A phenylalanine on one of the target's helices lies in the middle of this site, flanked by small residues and by a second phenylalanine on another helix. The target is a replication initiator A N-terminal domain-containing protein from Lachnospiraceae, possibly just one domain of it, and the 65-residue minibinder meets it with three strands. Every structure here, and every reported gain, loss or tie, is a computational estimate rather than a measurement.

Target sequence: MEFRKFDYIDRVHSSQYDFIRIPKAMMDNDGFFGALSIQAKLLYGLLLDRMAVSMKNHWMDEQNRAYIIYPIKEIAEDLSISQRKTSDYLSELEQFGLIEKKQRGQGKPSILYVKNFVYENV

Starting binder: DEERERLERKAARIARKFMRKRGYTALKVIIYQLKNGSFVVVVRFKDDDELRTLHLLISREDLEQ

This is the structural model for those sequences.
């Protein structure tokens, strides 16, 4: 038999958490990011965490751009959702311009470029 | 609905004009309507051989002038 309870958060507990960080700027539904579903915003946060690992290991393409390898099957497992839903949310991000997929042929896994959510000057 | 489609066409025209004034041709335009009635317009374009994305946020009031 197994049982669990929740405790209040205190100073001892506050440093033990592991998070997926979703940019707060994306949560303004009256702004530009109101075009994205909450699920797509969550997925973007997960991709940012994967990008941090890629950047730490200096995984770069021939144009010195950081990338990740994150198959749809693995994303779906990490989020506990279907592969079809994962593909739909990736398509949301791609249409919005926050990711770019690149096929690499010869059975190599696709790579993802994750774009910065902070707008640059035009 | 017909009103939404009319406003979307106007939003697309505004976005393409915005891009032309800056020397760009829009390759693709995608339009989202927000719950508050504003529109987010996603514009994909080329800048020095690089595919880029720009967003415009256009209020319903600006579309109905």
């Amino acid at each position: 038999m197994e049982f669990r309870k929740f405790d209040y958060i205190d100073r001892v507990h506050s440093s033990q958490y592991d998070f997926i960080r979703i940019p707060k700027a994306m949560m303004d539904n009256d702004g530009f990011f109101g075009a994205l579903s909450i699920q797509a915003k969550l997925l973007y946060g997960l991709l940012l965490d994967r990008m941090a690992v890629s950047m730490k290991n200096h995984w770069m393409d021939e144009q010195n751009r950081a990338y990740i390898i994150y198959p749809i099957k693995e994303i779906a497992e990490d989020l506990s959702i279907s592969q079809r839903k994962t593909s739909d949310y990736l398509s949301e991000l791609e249409q919005f311009g926050l990711i770019e997929k690149k096929q690499r042929g010869q059975g190599k896994p696709s790579i993802l470029y994750v774009k910065n959510f902070v707008y640059e000057n035009v | 609905d017909e009103e939404r489609e009319r406003l979307e066409r106007k939003a697309a025209r505004i976005a393409r004009k915005f891009m032309r004034k800056r020397g760009y041709t829009a390759l693709k335009v995608i339009i989202y309507q927000l719950k508050n009635g504003s529109f987010v317009v996603v514009v994909r374009f080329k800048d020095d051989d690089e595919l880029r994305t720009l967003h415009l946020l256009i209020s319903r009031e600006d579309l109905e002038q």

Each mutant is made from the incumbent, the best design so far, and compared with it. Edits always refer to binder residues.

What does V40G+L56Y do to binding? V40, on strand 2, packs against the target's F32 and A35, while L56, on strand 3, only grazes F32.

Result: It is predicted to impair binding severely, and no reliable pose emerges. Glycine removes a hydrophobic side chain and tends to destabilize strands, a plausible cause, though the tyrosine may share the blame.

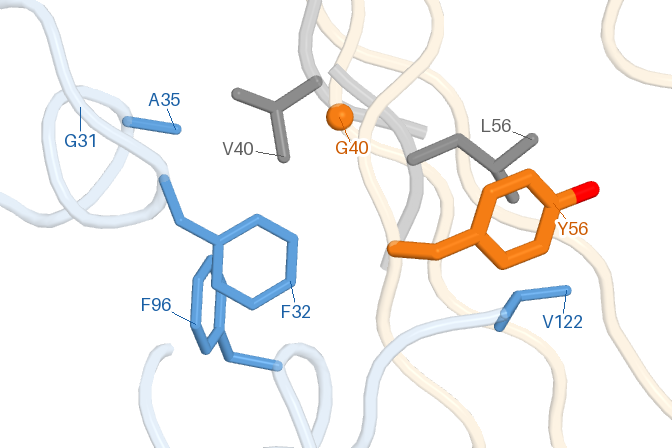
V40G+L56Y near target G31, F32, A35, F96 and V122, with old side chains gray, new ones orange and target residues blue. Here and below, any dashes link polar atoms that lie close in one sampled model; the description keeps to bonds found in a majority of the models.

How does L56M change affinity for the target? This edit swaps the leucine at the fringe of target F32 for a more flexible hydrophobic residue.

Result: Predicted affinity stays about the same. Methionine brushes F32 just as lightly, so it probably has little to add. The binder's L57 loses contact with target G31 at no evident cost.

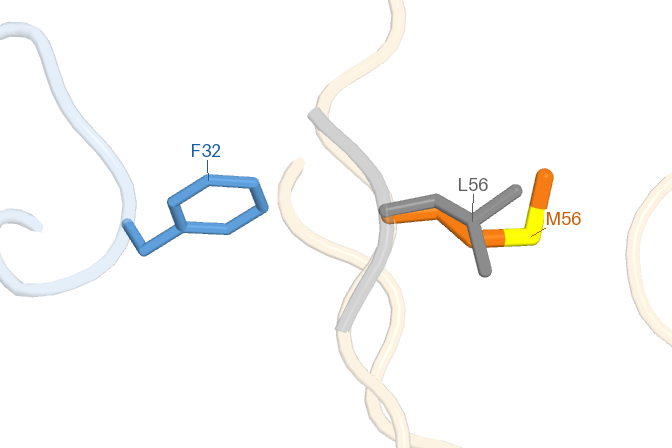
L56M beside target F32.

How does L56R, which puts a positive charge at that same fringe, alter the interaction?

Result: The modelled interaction is essentially unaltered. Arginine also skims target F32, and binder Y32 gains contact with target F96. The binder loses R52's salt bridge to E120, H55's hydrogen bond to Y119 and L57's contact with G31. Tolerance of both methionine and arginine suggests that position 56 contributes little directly.

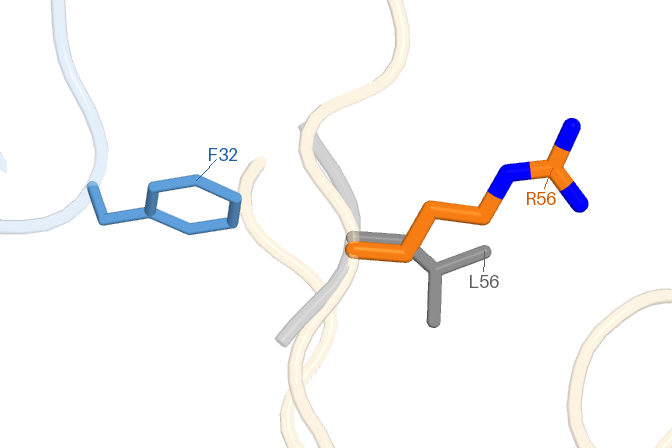
L56R beside target F32.

What does L54K+L56E do to binding? Both leucines are on strand 3, L54 resting against target V122 and L56 at the edge of F32.

Result: Predicted binding is badly impaired, with no trustworthy pose. Replacing two hydrophobic residues with charges could disturb the interface or the binder's own fold, and the two effects cannot be separated.

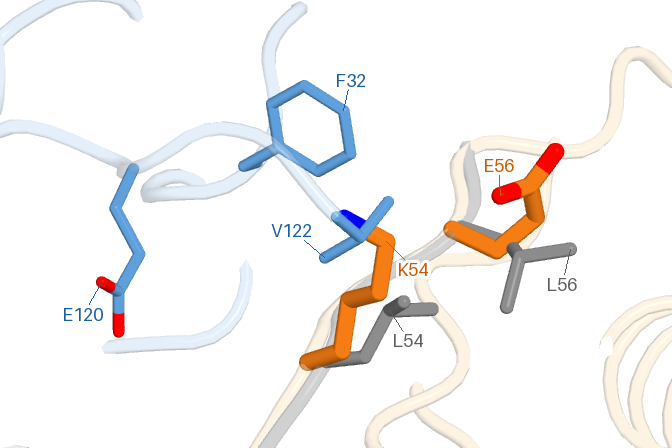
L54K+L56E laid onto the earlier design's pose, with target F32, E120 and V122.

How does Y32S change affinity? The binder's Y32, on strand 1, lays its ring against target A35.

Result: Predicted affinity falls. Serine still reaches A35, although binder L57 loses target G31. A small polar side chain probably covers the alanine's methyl group less well.

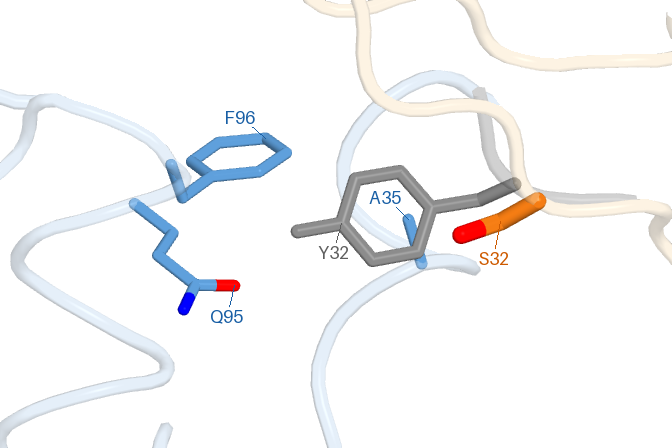
Y32S with target A35, Q95 and F96.

How does R44H alter the interaction? R44, on strand 2, hydrogen-bonds to the backbone of target E94.

Result: The modelled interaction is enhanced, and this mutant becomes the incumbent. Histidine hydrogen-bonds to the backbone of target Q95 and also packs against that residue, while binder L34 gains contact with target A35. A compact ring may suit this helix end because it supplies both a polar partner and a packing surface.

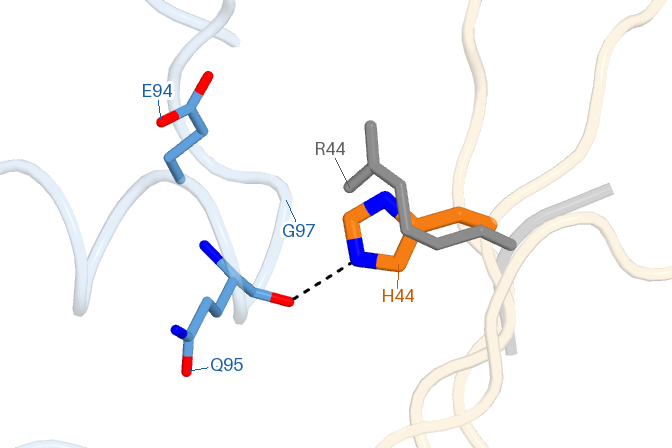
R44H with target E94, Q95 and G97.

What does R52A+L57A do to binding? On strand 3 of the new incumbent, R52 has no stable contact, while L57 lies against target G31 and F32.

Result: It is predicted to impair binding. A52 makes no lasting contact either, and A57 keeps F32 but misses G31. Reduced hydrophobic coverage is a reasonable explanation, but losing the arginine's charge could also matter.

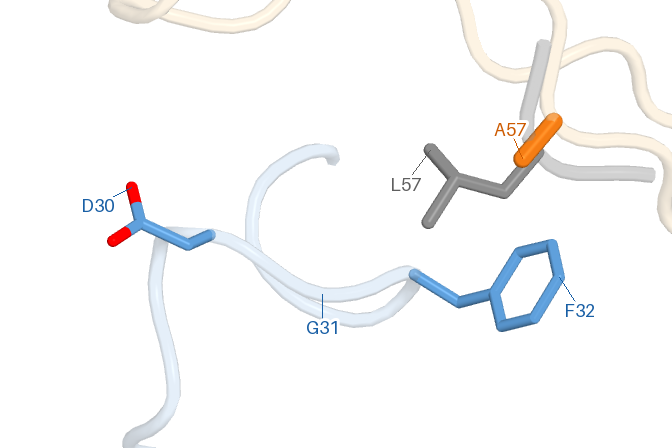
L57A with target D30, G31 and F32.

How does V42A+F45Y change affinity? Both positions are on strand 2, where V42 presses on target F96 and F45 makes no consistent contact with the target.

Result: Predicted affinity rises, and both edits join R44H in the incumbent. A42 only brushes target Q95 and F96, Y45 stays out of contact, and binder I30 loses its packing on Q95. These contacts do not explain the gain, and neither edit can be credited alone.

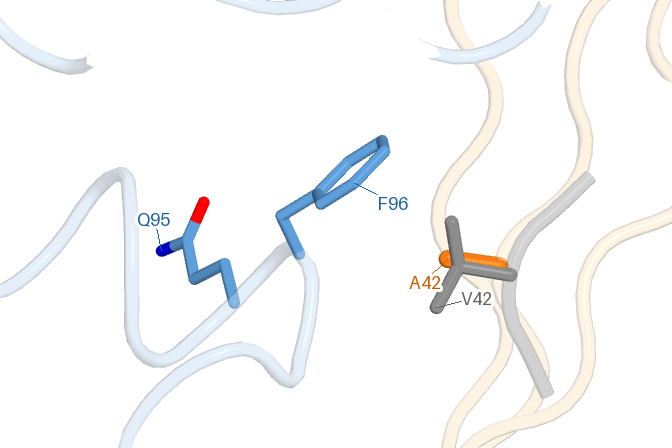
V42A with target Q95 and F96.

How does H55V alter the interaction? H55, on strand 3, nestles against target F32, F96 and Y119, and hydrogen-bonds to both Y119 and the F96 backbone.

Result: The modelled interaction is greatly diminished. Valine touches both phenylalanines but loses Y119 and both hydrogen bonds. Binder L34 also loses target A35, and L51 loses a backbone hydrogen bond to target K115. New contacts from binder F18, I30 and L57 do not compensate, suggesting that hydrophobic packing alone cannot replace the histidine.

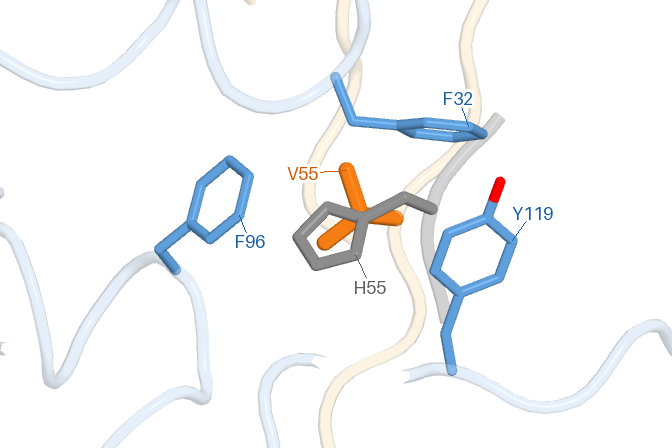
H55V with target F32, F96 and Y119.

What does L34S do to binding? The binder's L34, on strand 1, covers the target's G34 and A35.

Result: It is predicted to impair binding sharply. Serine holds no lasting contact with the target. Glycine and alanine leave a flat stretch of helix, so the binder probably has to supply the nonpolar bulk.

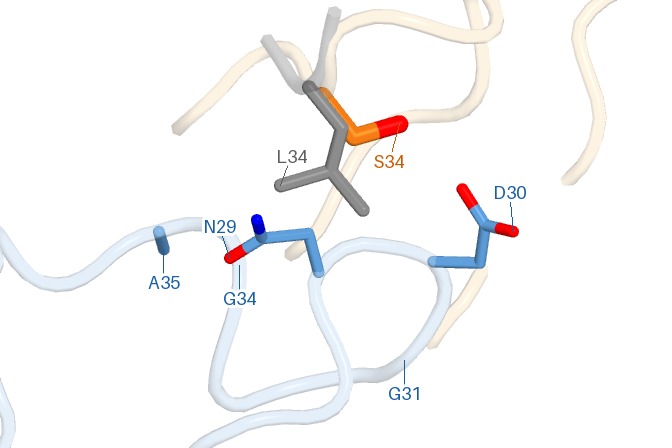
L34S with target N29, D30, G31, G34 and A35.

How does H55D change affinity? Here an acidic residue replaces the histidine that sits among target F32, F96 and Y119.

Result: Predicted affinity drops steeply, and the model finds no dependable pose. Aspartate can accept hydrogen bonds, but it lacks a ring, and burying its charge among aromatic residues is likely to be costly.

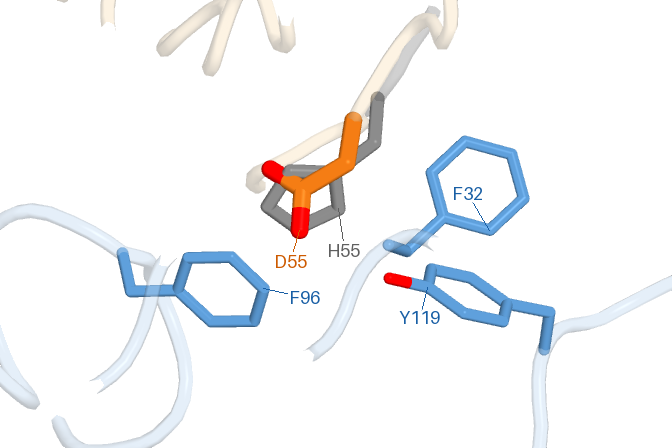
H55D laid onto the earlier design's pose, with target F32, F96 and Y119.

How does Y32V alter the interaction? In the present incumbent, binder Y32 touches both A35 and F96 of the target.

Result: The modelled interaction is about the same, so tyrosine stays. Valine keeps A35 and gives up F96, while binder I30 regains target Q95. Set beside the earlier serine, this suggests that a moderately sized hydrophobic group is enough, though the two were tested in different incumbents.

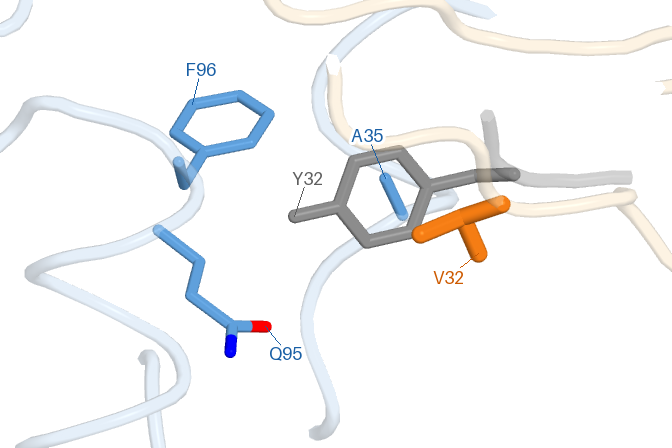
Y32V with target A35, Q95 and F96.

What does L57M do to binding? At this stage, L57 packs against only F32 of the target.

Result: It is predicted to enhance binding, and the edit is carried forward. Methionine spans target G31 as well as F32, and binder I30 again meets target Q95. Its longer, flexible side chain may lie more easily across the glycine, consistent with the shorter reach of alanine here.

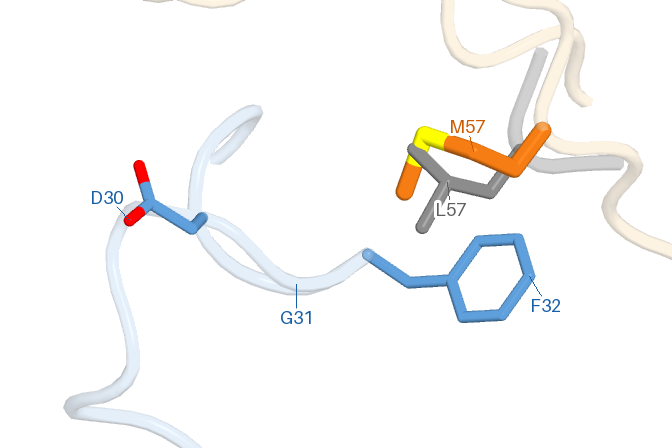
L57M with target D30, G31 and F32.

How does Y32A+L34H change affinity? Binder Y32 now packs on target A35 and F96 and hydrogen-bonds to the F96 backbone, while binder L34 covers target G34 and A35.

Result: Predicted affinity is much lower. Alanine hardly reaches A35. Histidine hydrogen-bonds to the backbone of target N29 and G31 and packs on D30 and G34, while binder V40 gains A35. The new polar contacts apparently cannot repay the lost nonpolar cover, though either edit could dominate.

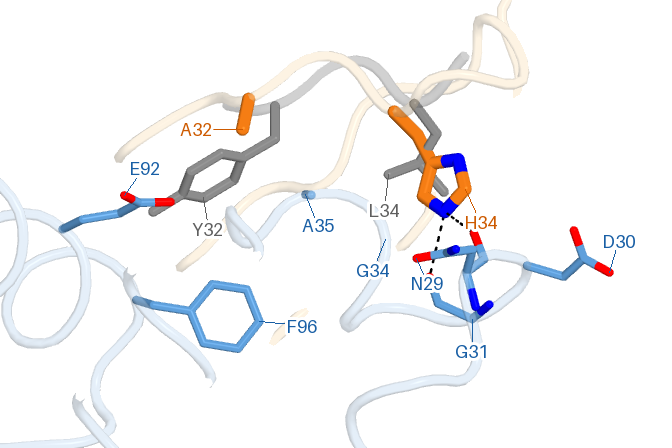
Y32A+L34H with target N29, D30, G31, G34, A35, E92 and F96.

How does K28R+H44K alter the interaction? K28, on strand 1, has no persistent contact, whereas H44 packs on target Q95 and hydrogen-bonds to its backbone.

Result: The modelled interaction is diminished. R28 stays out of contact, and K44 keeps the Q95 contacts while adding a hydrogen bond to the target's E94 backbone. Binder L51, however, loses its packing on target E100 and its backbone bond to K115. As with arginine earlier, a long cationic side chain may suit position 44 less well than histidine, but K28R could contribute.

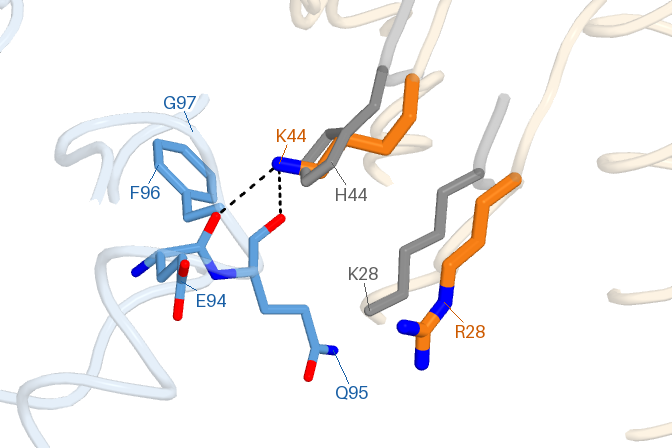
K28R+H44K with target E94, Q95, F96 and G97.

What does H55W do to binding? A larger ring system replaces the histidine that packs among the target's aromatic residues and hydrogen-bonds to Y119 and the F96 backbone.

Result: It is predicted to impair binding heavily. Tryptophan packs on target F32, F33, F96 and L98 and keeps the backbone bond, but it loses Y119 entirely. Binder V40 gains target A35, while R52 loses its salt bridge to target E120. Given the valine and aspartate results, the pocket seems to need histidine's combination of size, ring and hydrogen bonding.

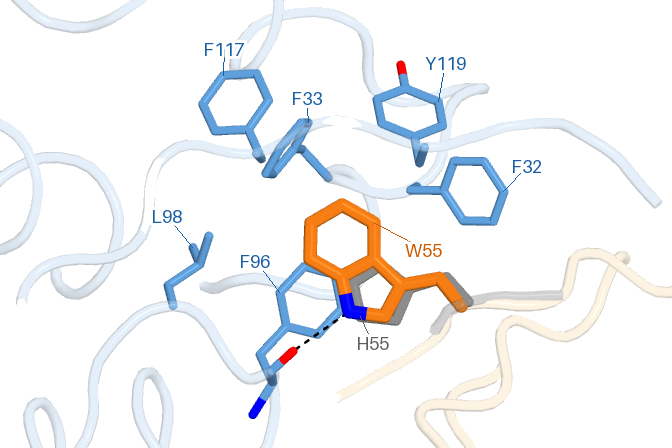
H55W with target F32, F33, F96, L98, F117 and Y119.

The best design overall carries V42A+R44H+F45Y+L57M. It is predicted to bind far better than the starting design, and its interface is modelled with confidence.

Final binder: DEERERLERKAARIARKFMRKRGYTALKVIIYQLKNGSFVVAVHYKDDDELRTLHLMISREDLEQ

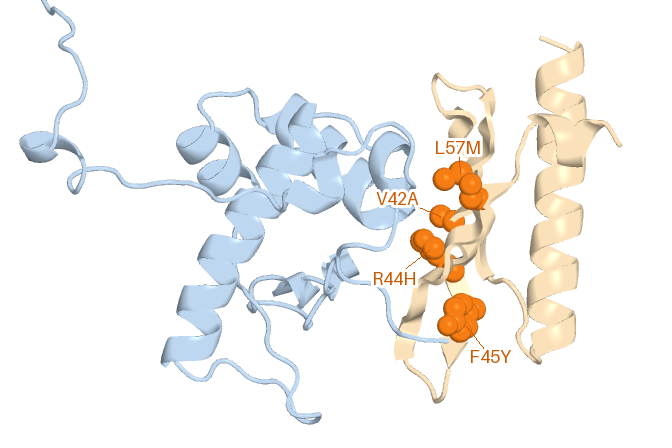
The whole final complex, with the target pale blue, the binder pale orange and side chains that differ from the start as orange spheres.

The predictions favor a binder that places histidine at position 55 among target F32, F96 and Y119, surrounded by nonpolar cover: leucine at 34 over target G34 and A35, tyrosine or valine at 32 against A35, and methionine at 57 across G31 and F32. Valine at 40 also meets F32, although its importance was never isolated. At the target's Q95, they favor histidine at 44, with A42 and Y45 supported only as a pair. Position 56 tolerates methionine or arginine.

They disfavor smaller, acidic or bulkier replacements at 55 and serine at 32 or 34. Combined edits also warn against glycine at 40, alanine at 57 and charging 54 and 56 together. Extra contacts alone do not ensure better predicted binding, so each side chain should match the shape and polarity of the patch it covers.